User: The target is pyridoxamine 5-phosphate oxidase from Paraphotobacterium marinum, possibly just one domain of it.

Target sequence: MKENNLSNLDEHEKNLINLQKHAAYLVWKVEESICAPAEIRDFENNITNPIERDAFKKFVSDYKKKLGKI

Starting minibinder: QNEKQIKSFEKFIEILEQLEKALEKLAPPDPELEEDLKELRKILKKIKKLFKKFKKSEGQSPSEQQKLIKELPKLFEEDFKLFNEVLKKIP

Backbone model:
């Protein structure tokens, strides 16, 4: 009955927010020396959708600049 | 150095606020989600209160600073867990 196009957009938005949260948390953990920088790369490599993986990389880059030092 | 760590916590708290606002915009009006978002806001308020204590402890004994440094990450983890639970409930 209903088309899935709007549902797909909402799911993509949820995925982007999820990636933003993980990027922020992982970068913060690395900045505080709670985890190794390799954990960011490992998370990135497990993202199968290339568009989402590129978005995650940009979130990580932006948060590294905002939080300062890795 | 406490100054670097204070700036790092401050900026991270700003990021958490931005993410909460994004989550609130995505969430439909639903009483259960609204209650969960209220709990998320309570955790962020606790984080801000504890961070204020952390900033005031500058120049105090290392043991007080060490205690506050351990408490803040626990609240960050609590925030992360609840955020993820809320996000899963959004249709």
């Amino acid at each position: 009955m209903k088309e899935n196009n709007l549902s797909n957009l909402d799911e993509h938005e949820k995925n982007l927010i999820n990636l933003q949260k993980h990027a922020a948390y992982l970068v913060w953990k690395v900045e505080e020396s709670i985890c190794a920088p390799a954990e960011i790369r490992d998370f990135e490599n497990n993202i199968t959708n290339p568009i989402e993986r590129d978005a995650f990389k940009k979130f990580v880059s932006d948060y590294k600049k905002k939080l300062g030092k890795i | 150095q406490n100054e670097k760590q204070i700036k790092s916590f401050e900026k991270f708290i700003e990021i958490l606020e931005q993410l909460e606002k994004a989550l609130e915009k995505l969430a439909p009006p639903d009483p259960e989600l609204e209650e969960d978002l209220k709990e998320l806001r309570k955790i962020l308020k606790k984080i801000k209160k504890l961070f204020k204590k952390f900033k005031k402890s500058e120049g105090q004994s290392p043991s007080e600073q060490q205690k506050l440094i351990k408490e803040l990450p626990k609240l960050f983890e609590e925030d992360f867990k609840l955020f993820n639970e809320v996000l899963k409930k959004i249709p």

Every structure and binding outcome here comes from computation, not experiment.

The binder's Ala22, in helix 1, rests against the target's Ile17. Before I order aspartate in place of Ala22, is it predicted to hurt binding?

Expert: No, it's essentially neutral. Asp22 still meets Ile17, so the site seems to tolerate a small charged side chain. The starting design remains the template, meaning the best so far, on which each variant is built.

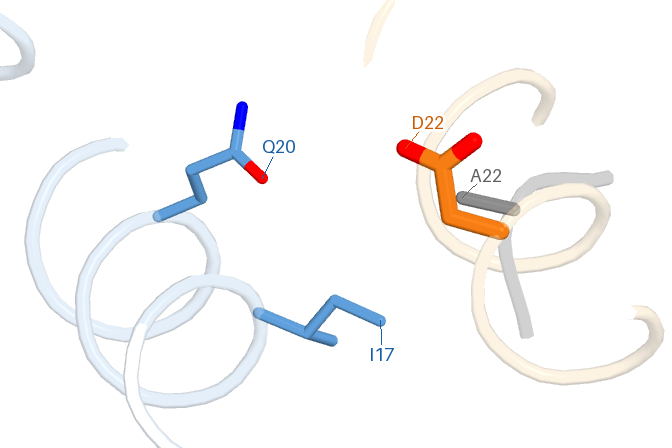
Aspartate in place of Ala22 near the target's Ile17 and Gln20, with the old side chain gray, the new one orange and target residues blue. Dashes in these pictures mark polar contacts in a single prediction; the text follows the consensus of the predictions, so the two can differ.

User: Phe12, also in helix 1, lies against the target's Ala24, Tyr25 and Trp28. Is predicted binding preserved, improved or reduced with isoleucine in place of Phe12?

Expert: Greatly reduced. Ile12 keeps Ala24 and Trp28 but loses Tyr25, and new contacts elsewhere don't compensate. A shorter, branched side chain probably cannot cover this aromatic patch as a broad ring does.

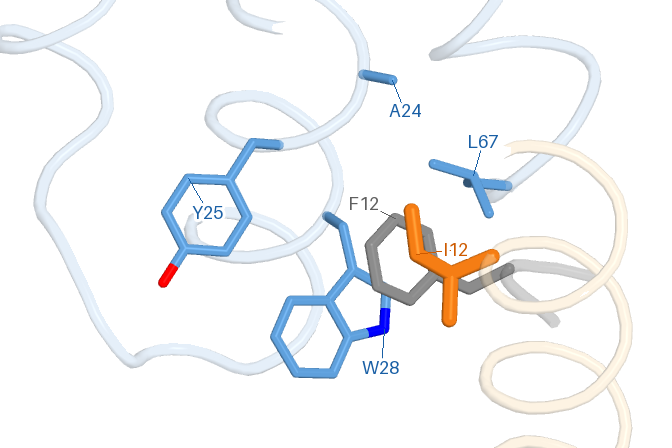
Isoleucine in place of Phe12, with the target's Ala24, Tyr25, Trp28 and Leu67.

User: At that same patch, report the expected outcome of lysine in place of Phe12.

Expert: Likely severely impaired relative to the template. No reliable bound arrangement emerges, so there are no contacts to read. Presumably lysine both gives up the ring and brings a charge to a largely nonpolar surface.

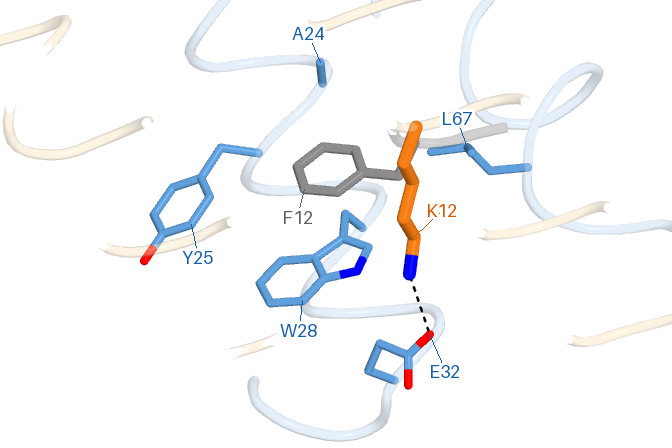
Lysine in place of Phe12, with the target's Ala24, Tyr25, Trp28, Glu32 and Leu67.

User: Leu87, in helix 3, touches the target's Lys14 and Asn18, with a backbone hydrogen bond to Lys14. True or false: lysine in place of Leu87 would cost predicted binding.

Expert: True, a great deal is lost, and this variant cannot be placed on the target with confidence either. Repulsion between the new positive charge and Lys14 is a plausible cause.

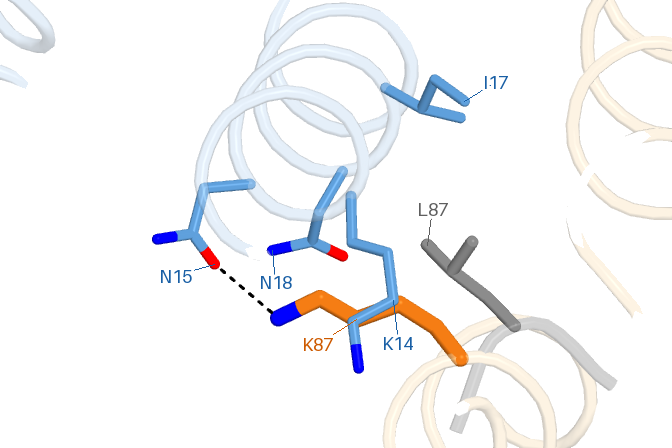
Lysine in place of Leu87, with the target's Lys14, Asn15, Ile17 and Asn18.

User: Phe76, in helix 3, leans on the target's Trp28. Would the variant with tyrosine in place of Phe76 be expected to bind better or worse?

Expert: Much worse than the template. The binder shifts, and Tyr76 now lies against the target's Lys21, His22 and Tyr25, hydrogen bonding to His22. Some contacts form elsewhere, but the binder's Ile15 loses Leu67 and its Leu26 loses Lys14 and Ile17. The added hydroxyl may fit poorly in the original site, favoring a rearrangement that costs more than it gains.

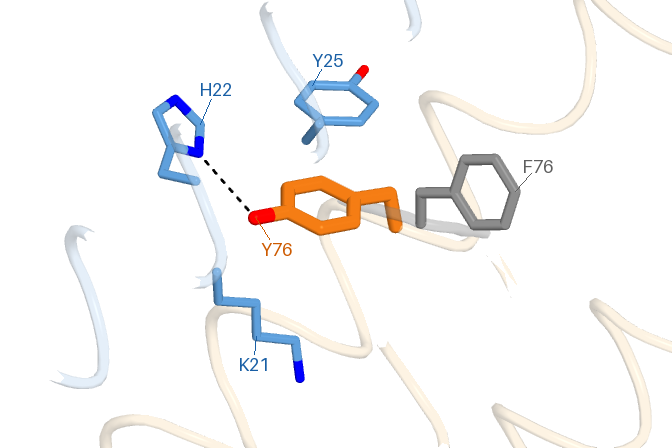
Tyrosine in place of Phe76, with the old binder laid onto the new pose and the target's Lys21, His22 and Tyr25.

User: Phe9, in helix 1, contacts the target's Trp28 and Glu32. Will isoleucine in place of Phe9 strengthen the modelled engagement?

Expert: No, it engages less strongly. Ile9 only grazes Trp28, and the binder's Pro73 loses that tryptophan too. The phenyl ring probably provides reach and helps hold the cluster around Trp28 together.

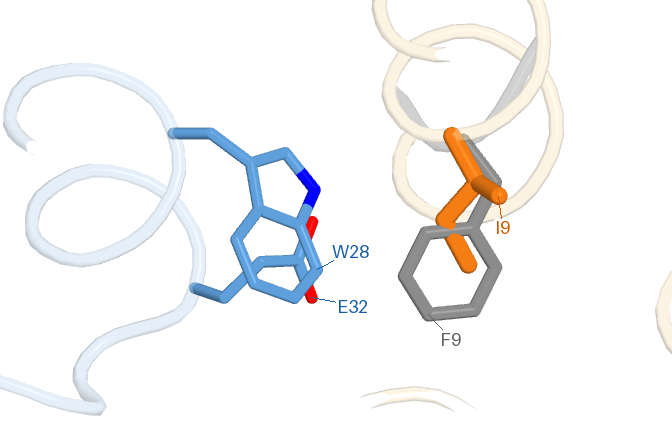
Isoleucine in place of Phe9, with the target's Trp28 and Glu32.

User: Ile15, in helix 1, nestles against the target's Tyr63, Lys66 and Leu67. Before I order methionine in place of Ile15, should I expect it to hurt?

Expert: Yes, predicted binding suffers. Met15 keeps Tyr63 and picks up Ala24, but leaves Lys66 and Leu67. A long, flexible chain seems to suit this site less than a compact, branched one.

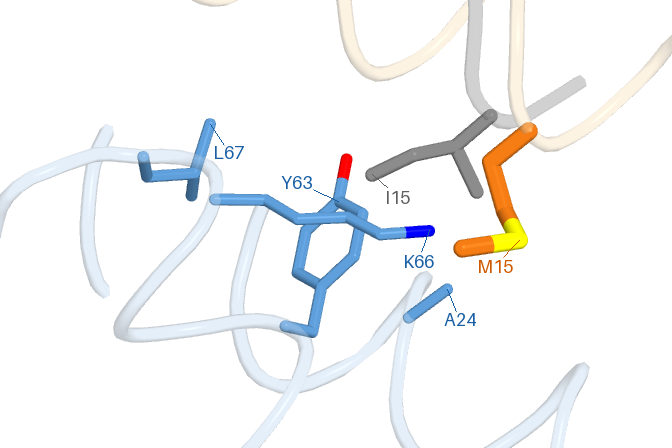
Methionine in place of Ile15, with the target's Ala24, Tyr63, Lys66 and Leu67.

User: Lys11, in helix 1, only brushes the target's Lys66 and Leu67. Does glutamine in place of Lys11 preserve, improve or reduce computed binding?

Expert: It preserves it. Gln11 brushes the same residues just as lightly, which suggests that the charge matters little at this edge. The template keeps its lysine.

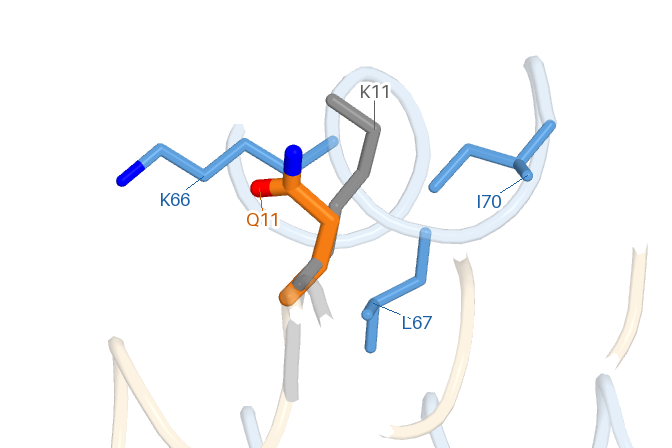
Glutamine in place of Lys11, with the target's Lys66, Leu67 and Ile70.

User: Back to the binder residue beside the target's Tyr63, Lys66 and Leu67: what is the expected outcome of leucine in place of Ile15?

Expert: Likely badly impaired, with no dependable binding pose. Leucine is isoleucine's isomer, but branches one carbon farther from the backbone. That suggests exact shape matters here, beyond size or hydrophobicity.

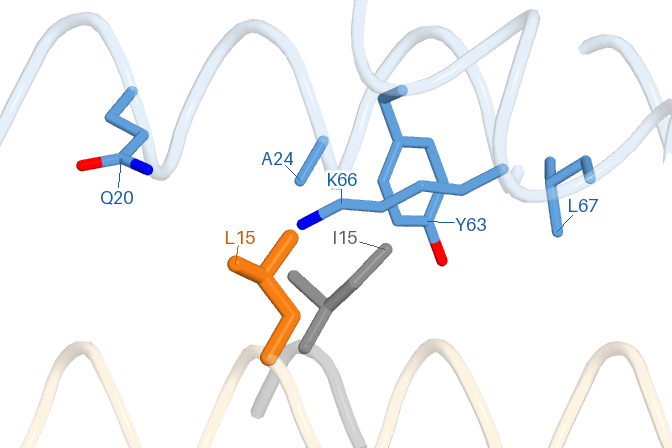
Leucine in place of Ile15, with the target's Gln20, Ala24, Tyr63, Lys66 and Leu67.

User: Phe80, in helix 3, spans the target's Lys21, His22 and Tyr25. True or false: isoleucine in place of Phe80 would lower predicted binding.

Expert: True, and sharply. Ile80 retains Lys21 and Tyr25 but misses His22, although the binder's Ile90 gains side-chain packing against Lys14. A flat ring may be needed to cover the whole site.

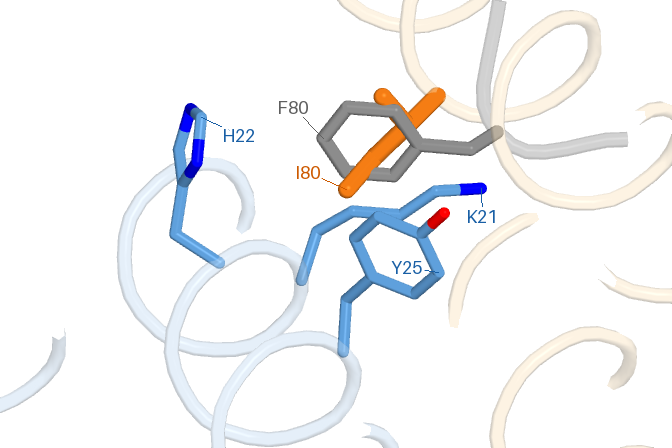
Isoleucine in place of Phe80, with the target's Lys21, His22 and Tyr25.

User: Against those same residues, would histidine in place of Phe80 be predicted to bind better or worse?

Expert: Far better than the template. His80 keeps Lys21, His22 and Tyr25 and adds a hydrogen bond to Lys21. The binder's Phe12 also reaches Leu67 and its Leu16 reaches Lys21, while its Glu77 loses a hydrogen bond to Tyr25. Imidazole likely suits this partly polar site by combining a flat face with a nitrogen that can accept a hydrogen bond. This variant becomes the template.

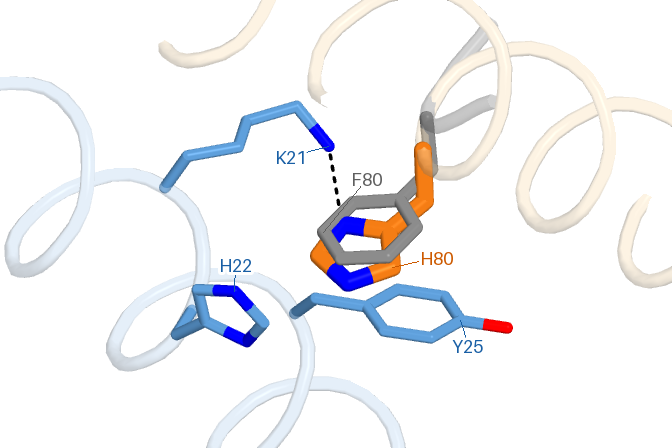
Histidine in place of Phe80, with the target's Lys21, His22 and Tyr25.

User: Asp79, next along helix 3, forms a salt bridge with the target's Lys21. Will alanine in place of Asp79 make the predicted grip stronger?

Expert: No, much weaker. Ala79 has no lasting contact with the target. The binder's Asn84 now hydrogen bonds to Lys21, among other gains, but its Phe12 and Ile15 lose Leu67 and its Leu16 loses Lys21. A neutral partner apparently cannot replace the charge pair.

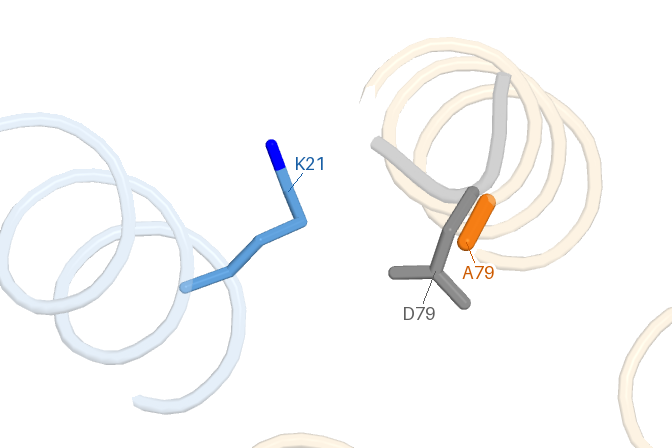
Alanine in place of Asp79, with the target's Lys21.

User: His80 hydrogen bonds to the target's Lys21 and also touches His22 and Tyr25. Before I order valine in place of His80, is it expected to harm binding?

Expert: Yes, severely. Val80 still meets Lys21 and Tyr25, but the hydrogen bond and the His22 contact disappear, and the binder's Leu26 loses Ile17. As with isoleucine, a branched aliphatic group seems unable to stand in for a ring.

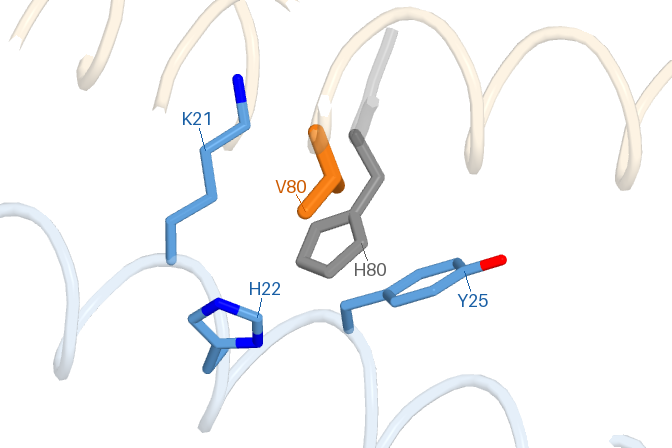
Valine in place of His80, with the target's Lys21, His22 and Tyr25.

User: Leu72, in helix 3, has no persistent contact with the target. Is modelled binding preserved, improved or reduced with isoleucine in place of Leu72?

Expert: Improved, though Ile72 makes no stable contact either. The binder's Ser8 gains a hydrogen bond to Trp28, and both Ser8 and Lys11 now meet the target's Ile70, while the contacts of Phe12 with Leu67 and Leu16 with Lys21 lapse. The effect looks indirect, perhaps from altered packing inside the binder that adjusts helix 1. The template now carries Ile72 along with His80.

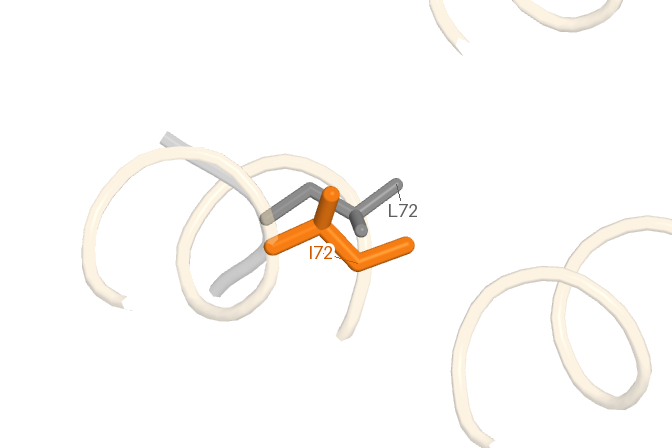
Isoleucine in place of Leu72, with no target residue close enough to draw.

User: Leu26, late in helix 1, lies along the target's Glu13, Lys14 and Ile17. Report the expected result of isoleucine in place of Leu26.

Expert: Likely comparable to the template. Ile26 meets the same residues, so this site appears less particular about branching than position 15. Leu26 stays.

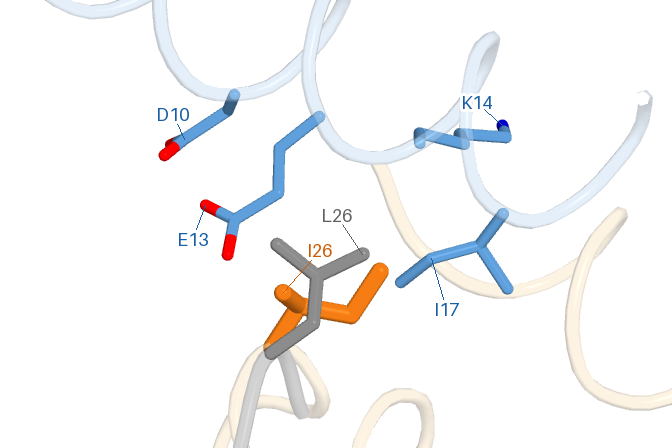
Isoleucine in place of Leu26, with the target's Asp10, Glu13, Lys14 and Ile17.

User: Leu87 now touches the target's Lys14, Ile17 and Asn18, and still has its backbone hydrogen bond to Lys14. True or false: alanine in place of Leu87 would sacrifice predicted binding.

Expert: False; binding is retained. Ala87 keeps the backbone bond and the Asn18 contact. Meanwhile the binder's His80 and Asn84 gain hydrogen bonds to His22, and its Leu16 meets Lys21, possibly offsetting the lost packing. Leucine's bulk seems dispensable, so lysine's earlier result more likely reflects its charge or length. The template is unchanged.

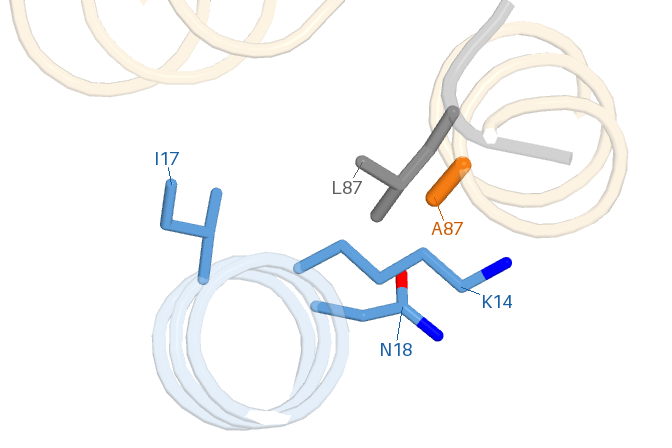
Alanine in place of Leu87, with the target's Lys14, Ile17 and Asn18.

User: Lys4, early in helix 1, rests on the target's Ile70. Would the variant with arginine in place of Lys4 be computed to bind better or worse?

Expert: Neither; about the same. Arg4 keeps Ile70 and adds a salt bridge to the target's Glu32. That bridge may be too exposed to water to contribute much, and the mutation is not carried forward.

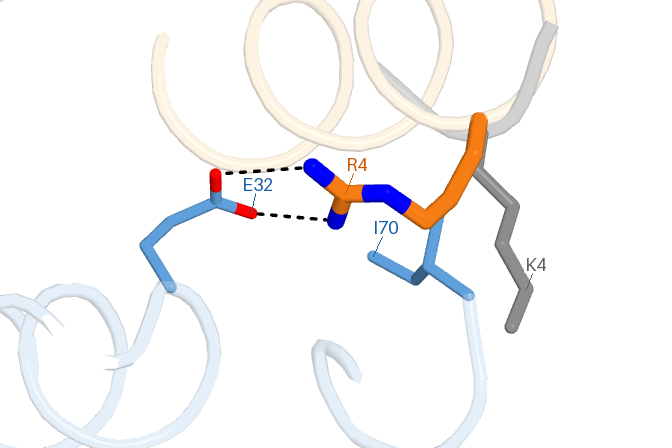
Arginine in place of Lys4, with the target's Glu32 and Ile70.

User: Ile15 still sits against the target's Tyr63, Lys66 and Leu67. Will histidine in place of Ile15 let the binder engage more strongly in the prediction?

Expert: No, far less strongly. Like methionine, His15 touches Ala24 and Tyr63 but abandons Lys66 and Leu67. The binder's Lys7, Ser8 and Lys11 also lose Ile70, despite small gains elsewhere. A polar ring probably fits poorly in a site that favors isoleucine's shape.

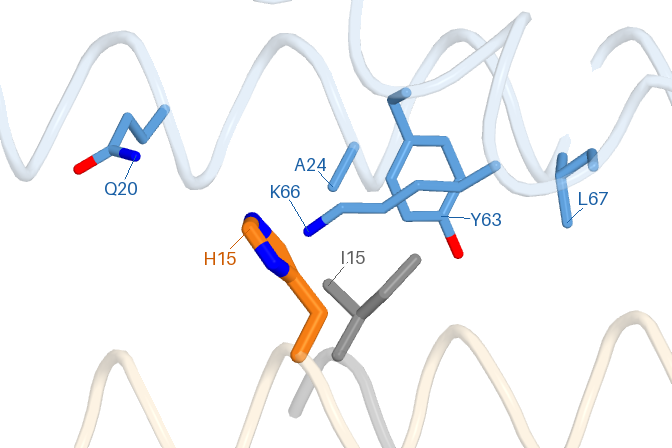
Histidine in place of Ile15, with the target's Gln20, Ala24, Tyr63, Lys66 and Leu67.

User: Which design is best overall, and what does this target want from a binder?

Expert: The best has histidine in place of Phe80 and isoleucine in place of Leu72. It is predicted to bind far better than the starting design, with a confidently modelled interface.

Final sequence: QNEKQIKSFEKFIEILEQLEKALEKLAPPDPELEEDLKELRKILKKIKKLFKKFKKSEGQSPSEQQKLIKEIPKLFEEDHKLFNEVLKKIP

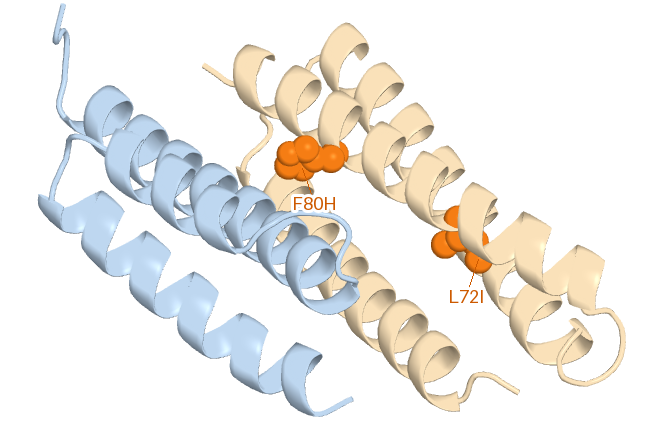
The whole final complex, with the target pale blue, the binder pale orange and side chains that differ from the start as orange spheres.

The predictions favor phenylalanine at binder positions 9, 12 and 76, gathered around the target's Trp28, and isoleucine specifically at 15, against Tyr63, Lys66 and Leu67. Around the target's Lys21, they favor aspartate at 79 for the salt bridge and histidine at 80, which hydrogen bonds while reaching His22 and Tyr25. Isoleucine at 72 appears to help from outside the interface. Binder positions 4, 11, 22, 26 and 87 have some latitude, tolerating arginine, glutamine, aspartate, isoleucine and alanine respectively.

The predictions argue against trading the rings at 9, 12 or 80 for branched aliphatic groups, adding a hydroxyl at 76, reshaping 15, removing the charge at 79, or putting lysine at 12 or 87.